# Mutations in a nanobody designed against a bacterial DUF4142 protein

## The starting design

The target was a bacterial DUF4142 domain-containing protein, possibly a single domain of it. All structures and outcomes described here were computed from models of the binding interface, and none was measured.

Target sequence: MELGTFIFENSEMNLGEASEAYSRYPQVRTDFDKKLLEYEGAVAALSRMNPVSIAVEQEERVDRLAEETEQLHQECKILKAVLSSKAKGMIEENTGLEKDLSCHTAFIKEDDVEFCLSLHSEAVQLLDNDEIMGAIEKACQARESFTGLLFQAKKMWIEKHLQKADEMNKESI

Starting nanobody (VHH) sequence: EVQLVESGGGLVQTGDSLRLSCAASGSRFRILVYAWFRQAPGKQRELVARVFFFGYEEYADFAKVRFTISRDTAKQTVYLQMSSLRPEDTAVYYCAVADRSGFYWGQGTQVTVSS

Co-folded model of the target and the binder:
Amino acid sequence: MELGTFIFENSEMNLGEASEAYSRYPQVRTDFDKKLLEYEGAVAALSRMNPVSIAVEQEERVDRLAEETEQLHQECKILKAVLSSKAKGMIEENTGLEKDLSCHTAFIKEDDVEFCLSLHSEAVQLLDNDEIMGAIEKACQARESFTGLLFQAKKMWIEKHLQKADEMNKESI
Amino acid sequence: EVQLVESGGGLVQTGDSLRLSCAASGSRFRILVYAWFRQAPGKQRELVARVFFFGYEEYADFAKVRFTISRDTAKQTVYLQMSSLRPEDTAVYYCAVADRSGFYWGQGTQVTVSS
Repeated sequence: MELGTFIFENSEMNLGEASEAYSRYPQVRTDFDKKLLEYEGAVAALSRMNPVSIAVEQEERVDRLAEETEQLHQECKILKAVLSSKAKGMIEENTGLEKDLSCHTAFIKEDDVEFCLSLHSEAVQLLDNDEIMGAIEKACQARESFTGLLFQAKKMWIEKHLQKADEMNKESI
Repeated sequence: EVQLVESGGGLVQTGDSLRLSCAASGSRFRILVYAWFRQAPGKQRELVARVFFFGYEEYADFAKVRFTISRDTAKQTVYLQMSSLRPEDTAVYYCAVADRSGFYWGQGTQVTVSS
């Protein structure tokens, strides 16, 4: 808890080129889901007999719904592809942070390492399950936890080595 | 009018895989949806899976993990890959397609899964 508090005070989710996709995807996905339901209803209605004059209007409506649904689907695919690429990149970066952390274990509590690893593992699992938005959010949390823990470990290493240098100076005189 | 020819059914054992095919012909309009339905004896016909012309797929809950729908748009053919088959999958499997003028059914192909 205390570690996470310090880490999060100075962090924000920075998605760079993926920021627009992240902000737009939930609404575009909702719009697609609604249009798909309307389109599904129109297709199901085709199984019922229609008078000739009404059938022309129904056929034109089905064609418009089909086109609108396809357009929303394509937009969803484009936004999701951007977000998926971002999630993969963030997970790769966190794997690098994990390796850096393994070089500083002498100054780190085991529980804090396990917490970072659990967030990282959770992000990977969310991505594997096609839960892209959650994967990005968890990967951000993992990155913040790793970087915060690394900062503290390196700070403790520096402080300890400054103390040793002072002790050696006293003895050399 | 749209004619549908199903193939690939048969008798298999629990745990086997089976691939159903359905070729559509005679459509004057773009096919909007390809679907597979099934009907077990004494039960209502139920959706297994469908795929819309833009590639979006939907599955019944029982099919989500074990079955995969796919299509070849150039051949107007839809497929159902069934894996890890169970005796409760025993049914007549029907191909269906929709275009703007209607909804069309195949004759069905029997799938029987023995213990």

Residues are numbered sequentially along each chain, without an antibody numbering scheme. Target residues are marked as such, and all others belong to the nanobody.

The nanobody lay against a largely helical surface. In CDR2, F52 packed against target L36, Y39 and E40, with F53, F54 and Y56 covering neighboring residues. R50 formed a salt bridge with target E40, and Y56 a hydrogen bond with target R29. V33 in CDR1 rested on target V43, while R100 and F103 in CDR3 reached target E59 and S47, respectively.

Each mutant was compared with the parent sequence, meaning the best design up to that point.

## F53->Y, D99->P and R100->L

F53 packed against target Y39, A66 and E70, D99 grazed target L46, and R100 formed salt bridges with target E59 and D63. The triple mutant was predicted to perform worse than the parent sequence. It could not be placed reliably on the target. Lost charge pairing or a proline constraint on CDR3 may have contributed.

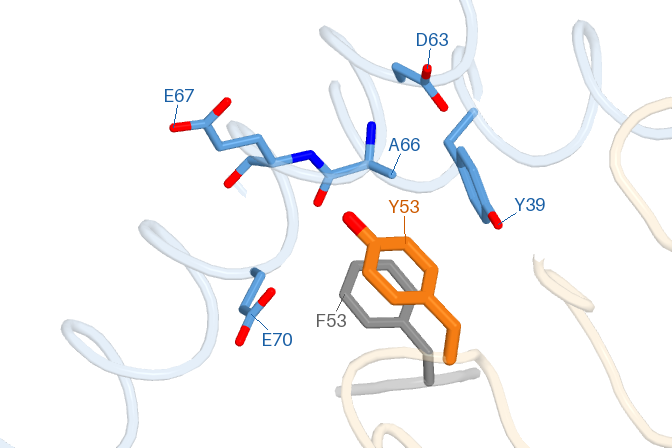
F53->Y near target Y39, A66 and E70, with the old side chain in gray, the new one in orange and target residues in blue. The close-ups each come from a single predicted structure, whose polar contacts are dashed; the text goes by what most predictions agree on, which may be fewer bonds.

## R100->G

This mutation removed the side chain that paired with target E59 and D63. The predicted change in binding was a decrease, and the model found no dependable pose. Glycine offers neither charge nor packing surface, and nothing apparently compensated for the lost salt bridges.

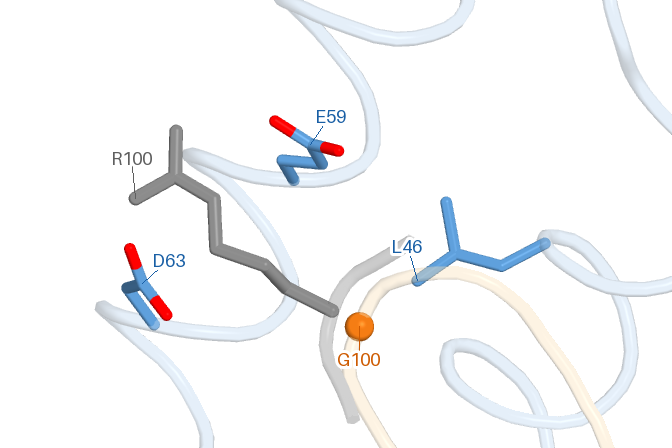
R100->G with target L46, E59 and D63.

## R100->F

The same arginine, facing target E59 and D63, was exchanged for an aromatic ring. In the model, this was a large setback for binding. The placement was again uncertain, suggesting that hydrophobic bulk alone could not replace charge pairing beside two carboxylates.

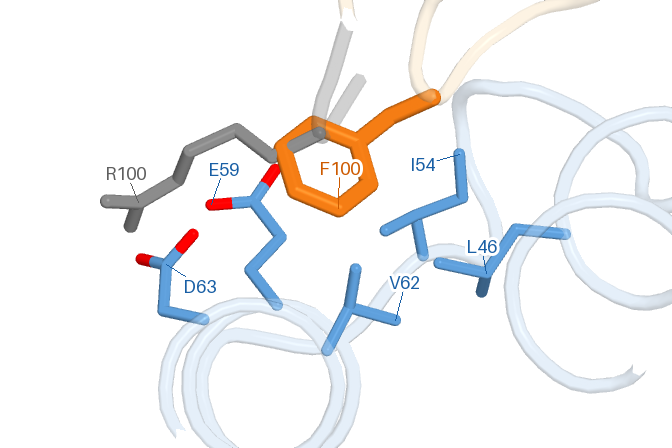
R100->F among target L46, I54, E59, V62 and D63.

## F29->R

F29, in CDR1, had no persistent contact with the target. Predicted affinity for the mutant went up, and it became the parent sequence.

The new arginine made no persistent contact either. Elsewhere, R100 gained packing against target D63, S101 a hydrogen bond to target E59, and F103 packing against target L46. The effect may have been indirect, through loop shape or attraction to an acidic surface, but the contacts did not establish a cause.

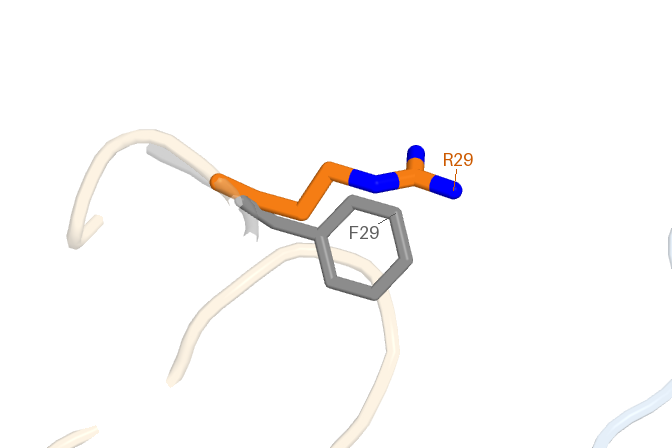
F29->R, with no target residue near enough to be drawn.

## L32->R, F53->P and F54->L

L32 lightly touched target Y39, V62 and A66, while F53 packed against target A66 and E70. F54 lay among target F32, Y39, T69, E70 and H73. This form was predicted to perform far worse than the parent sequence and had no reliable pose. Removing two adjacent rings probably weakened CDR2 packing, although the proline backbone or the bulky arginine could also have interfered.

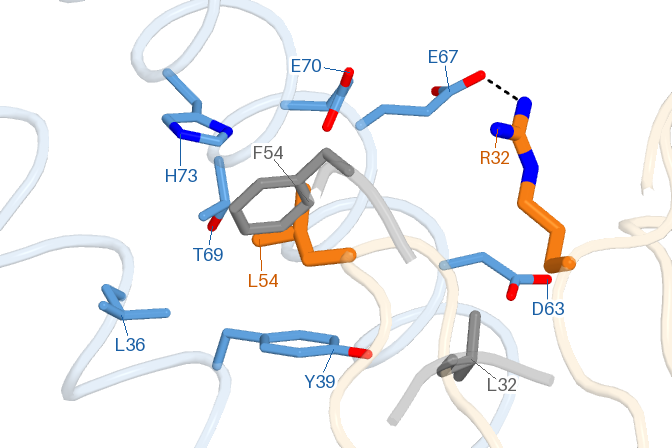
F54->L and L32->R, with target residues including Y39, D63, T69 and H73.

## F54->I and Y56->T

F54 and Y56 both packed against target F32 and H73, and Y56 also covered target L36. The computed change in binding was a large decrease, with no convincing arrangement of the complex. The short, branched replacements probably could not cover the surface spanned by two rings.

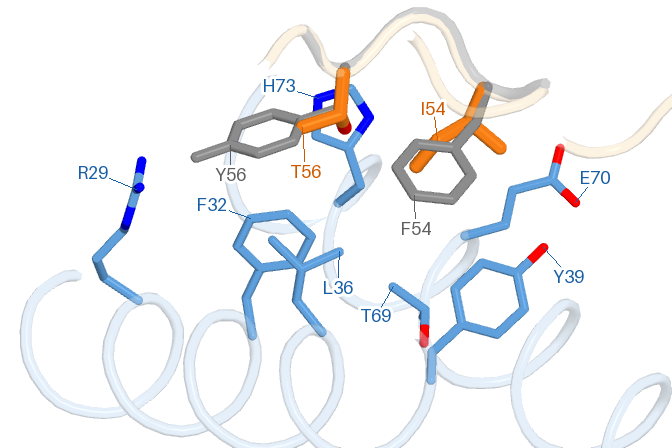
F54->I and Y56->T overlaid on the parent pose, near target F32, L36 and H73.

## V33->N, F53->A and G102->L

V33 was now only in marginal contact with target V43, as was G102 with target L46 and I54. F53 packed against target A66 and E70. Together, the mutations were a major predicted setback, and the pose became uncertain. Lost ring packing, a polar group beside target V43 and crowding in CDR3 were all plausible causes.

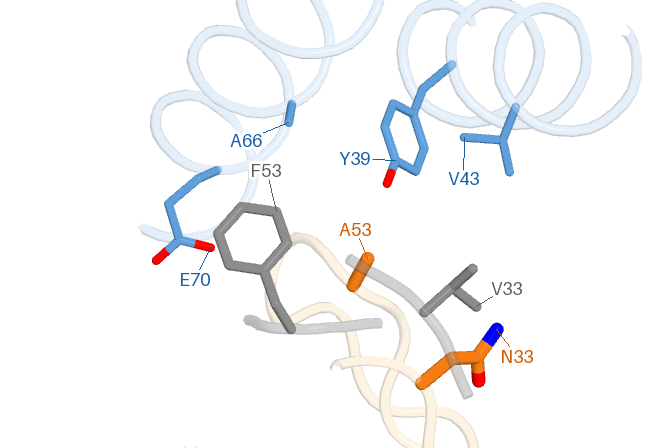
F53->A and V33->N with target Y39, V43, A66 and E70.

## G102->P

G102 brushed target L46 and I54. Predicted affinity for the proline mutant fell sharply, and no trustworthy pose emerged. Because glycine allows backbone angles that proline cannot adopt, this position probably mattered more for the shape of CDR3 than for direct contact.

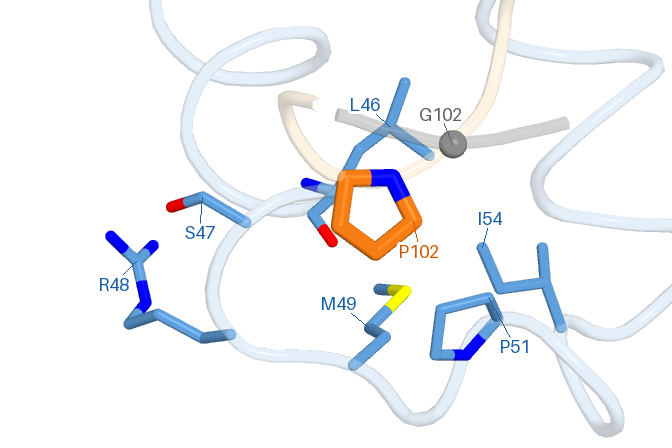
G102->P overlaid on the parent pose, near target L46, S47, P51 and I54.

## R50->G and E58->D

R50 packed against target E40 and formed a salt bridge with it, while E58 held a like charge nearby. The double mutant was expected to perform far worse against the target, and its placement was unresolved. The pair removed a favorable positive charge while keeping the negative one, which may explain the loss.

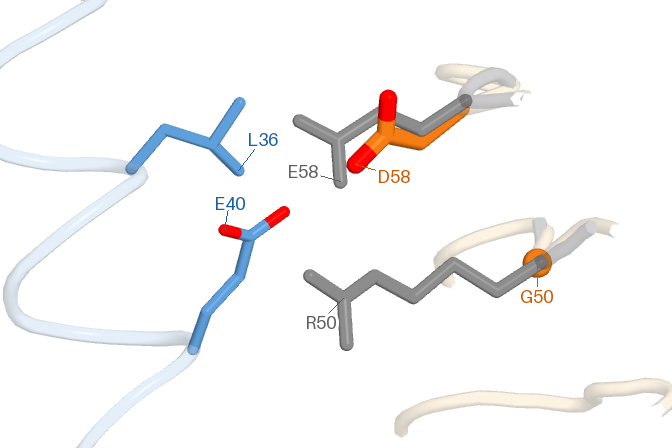
R50->G and E58->D with target L36 and E40.

## F53->I, Y56->N and E58->K

F53 contacted target A66 and E70, Y56 covered target F32, L36 and H73, and E58 sat near target E40. The predicted change in binding was a steep decrease, without a credible pose. Lysine could in principle complement target E40, but any benefit was probably outweighed by the loss of two rings.

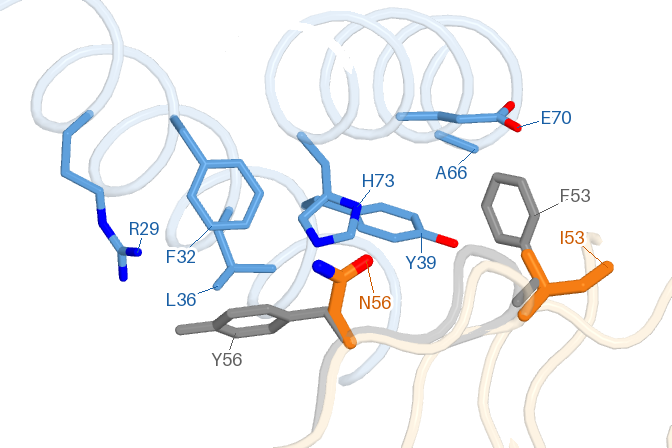
Y56->N and F53->I overlaid on the parent pose, near target F32, L36, A66 and H73.

## F54->G

This mutation removed only the side chain lying among target F32, Y39, T69, E70 and H73. It was a severe setback for modelled binding, and the nanobody could not be positioned with confidence. The result suggested that the ring was an anchor, although glycine may also have loosened the loop.

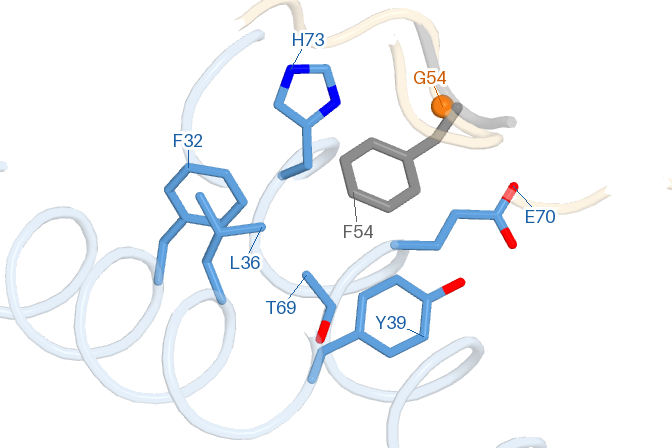
F54->G overlaid on the parent pose, near target F32, Y39, T69, E70 and H73.

## L32->S, R100->T and S101->R

L32 made slight contact with target Y39, V62 and A66. R100 formed salt bridges with target E59 and D63, and S101 hydrogen-bonded to target E59. Predicted affinity rose, and all three mutations entered the parent sequence.

The pose shifted. S32 packed against target Y39 and hydrogen-bonded to it. T100 packed against target L46 and made a backbone-to-backbone hydrogen bond with target S47, while R101 lightly touched target S47, I54 and E59. Packing was lost between R50 and target E40, F52 and target Y39, and F53 and target E70.

Arginine at position 100 was therefore replaceable in this combination. New hydrogen bonds and a positive charge retained near target E59 may have compensated, but no single mutation could be credited.

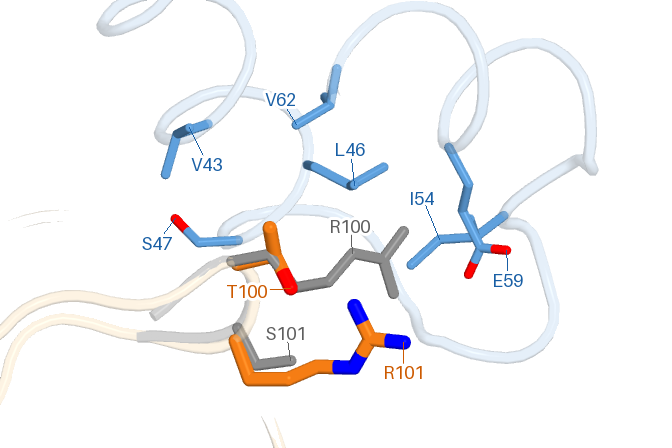
R100->T and S101->R, with the earlier nanobody overlaid on the mutant pose, near target L46, S47, I54 and E59.

## F53->I and F54->H

F53 now packed against target Y39 and A66, and F54 against target F32, T69, E70 and H73. This form was predicted to perform far worse than the parent sequence, with no well-defined pose. Histidine is aromatic but smaller and more polar than phenylalanine, and isoleucine lacks a flat face, so either could have weakened the packing.

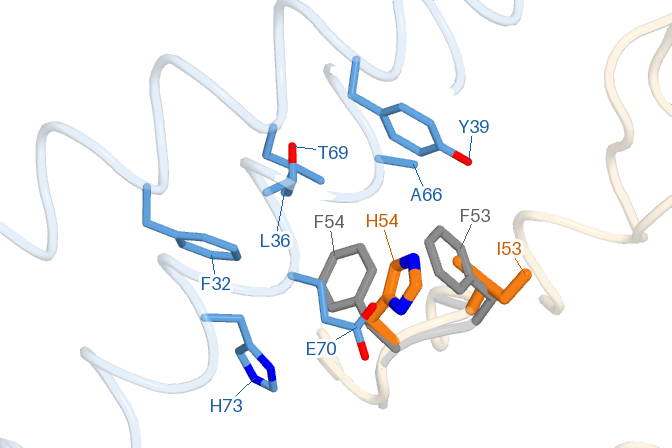
F54->H and F53->I overlaid on the parent pose, near target F32, Y39, A66 and H73.

## R50->L and R101->Y

R50 formed a salt bridge with target E40, and R101 skimmed target S47, I54 and E59. The computed change in binding was a large decrease.

L50 had no lasting target contact, and Y101 only grazed target P51, I54 and E59. T100 lost its backbone hydrogen bond, and E58 again lay near the like charge of target E40. Nanobody R29 gained a salt bridge with target D63, and F52 regained packing on target Y39. These gains apparently did not offset the removal of two positive charges from an acidic site.

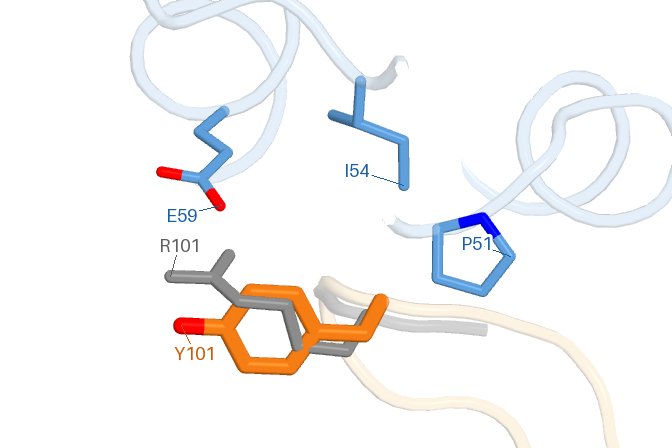
R101->Y, with the earlier nanobody overlaid on the mutant pose, near target P51, I54 and E59.

## D99->N and F103->D

D99 lightly touched target V43 and S47, and F103 no longer had a consistent target contact. The pair was a predicted improvement for binding and was carried into the parent sequence.

N99 kept the same light contacts, and D103 stayed clear of the target, but S32 and T100 both gained packing against target V43. Moving a negative charge away from the interface may have helped the loops settle, although the two mutations were not tested separately.

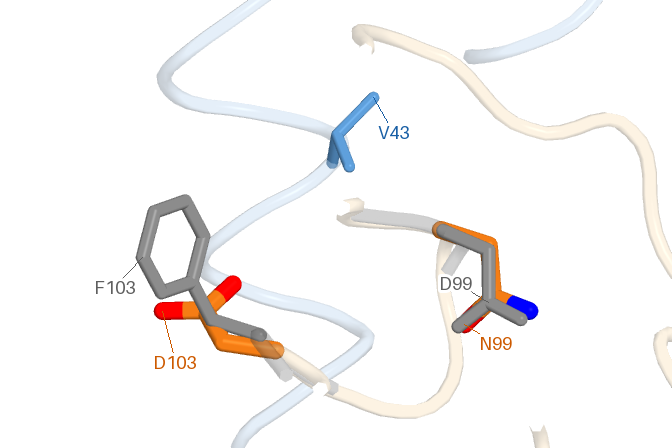
D99->N and F103->D with target V43.

## F54->Y

This mutation added a hydroxyl to the ring packed against target F32, T69, E70 and H73. Predicted affinity dropped steeply, and no reliable pose was obtained. The site may have lacked room or a hydrogen-bond partner for the hydroxyl. Together with the glycine mutant, this suggested a close fit to phenylalanine.

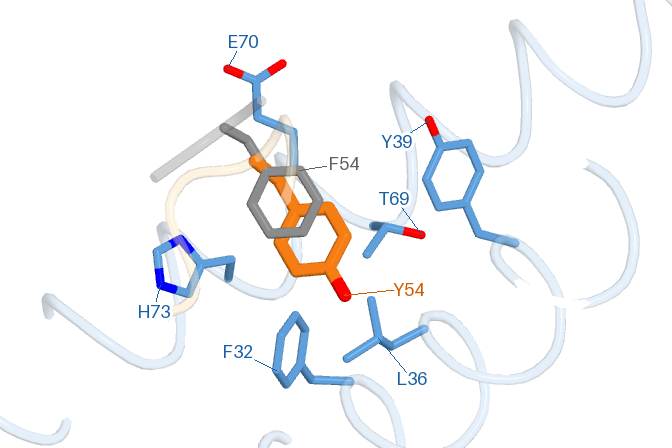
F54->Y overlaid on the parent pose, near target F32, T69, E70 and H73.

## F54->L, G55->E and Y56->N

F54 and Y56 shared target F32 and H73, and G55 brushed target H73. Y56 also covered target L36 and hydrogen-bonded to target R29. The triple mutant was predicted to perform far worse than the parent sequence, and its placement was uncertain. The loss of both rings was a likely cause, possibly compounded by replacing a flexible glycine.

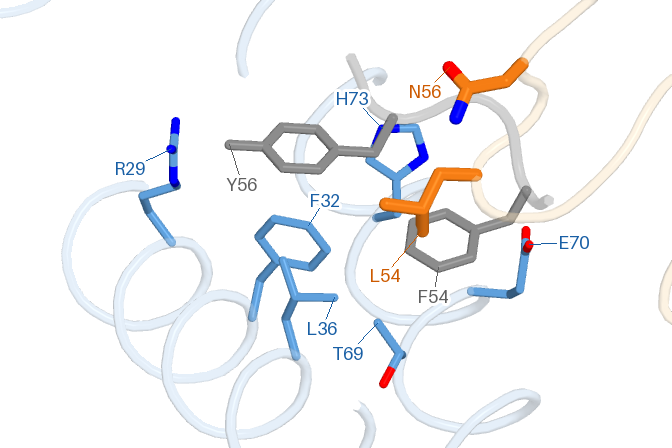
F54->L and Y56->N near target R29, F32, L36 and H73.

## The final design

The best design carried F29->R, L32->S, D99->N, R100->T, S101->R and F103->D. Its predicted binding was far better than that of the starting design, and its interface was modelled with confidence.

Final sequence: EVQLVESGGGLVQTGDSLRLSCAASGSRRRISVYAWFRQAPGKQRELVARVFFFGYEEYADFAKVRFTISRDTAKQTVYLQMSSLRPEDTAVYYCAVANTRGDYWGQGTQVTVSS

In the final model, nanobody R29 and R101 both formed salt bridges with target E59, and R101 also packed against target P51.

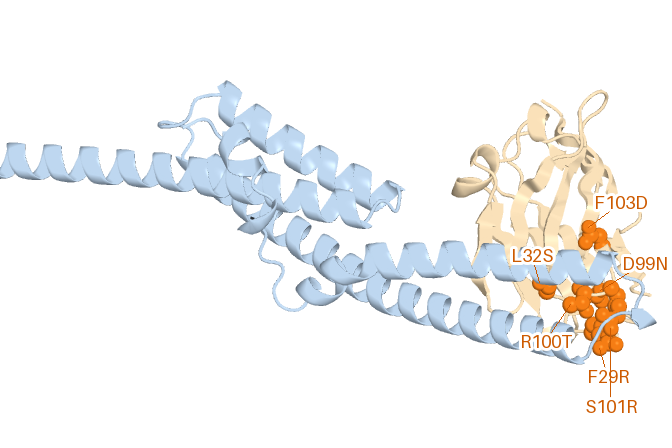
The final complex, with the target in pale blue, the nanobody in pale orange and the side chains that differ from the starting design as orange spheres.

## What the predictions favored

The predictions favored an aromatic CDR2, with F52 on target L36 and E40, F53 on target Y39 and A66, F54 among target F32, T69, E70 and H73, and Y56 on target F32, L36 and H73. The evidence was clearest for F54, where both glycine and tyrosine alone were strongly disfavored. F53 and Y56 were changed only in combinations, and F52 was never varied.

Around this core, the models favored arginines facing acidic residues, at position 50 for target E40 and at positions 29 and 101 for target E59. Alongside R101, small polar side chains suited positions 32 and 100, where serine hydrogen-bonded to target Y39 and threonine packed against target V43 and L46. N99 and D103 were favored as a pair. The changes to avoid, on these predictions, were replacing the CDR2 rings, removing positive charge near target E40 or E59 without compensation, and putting proline in place of G102.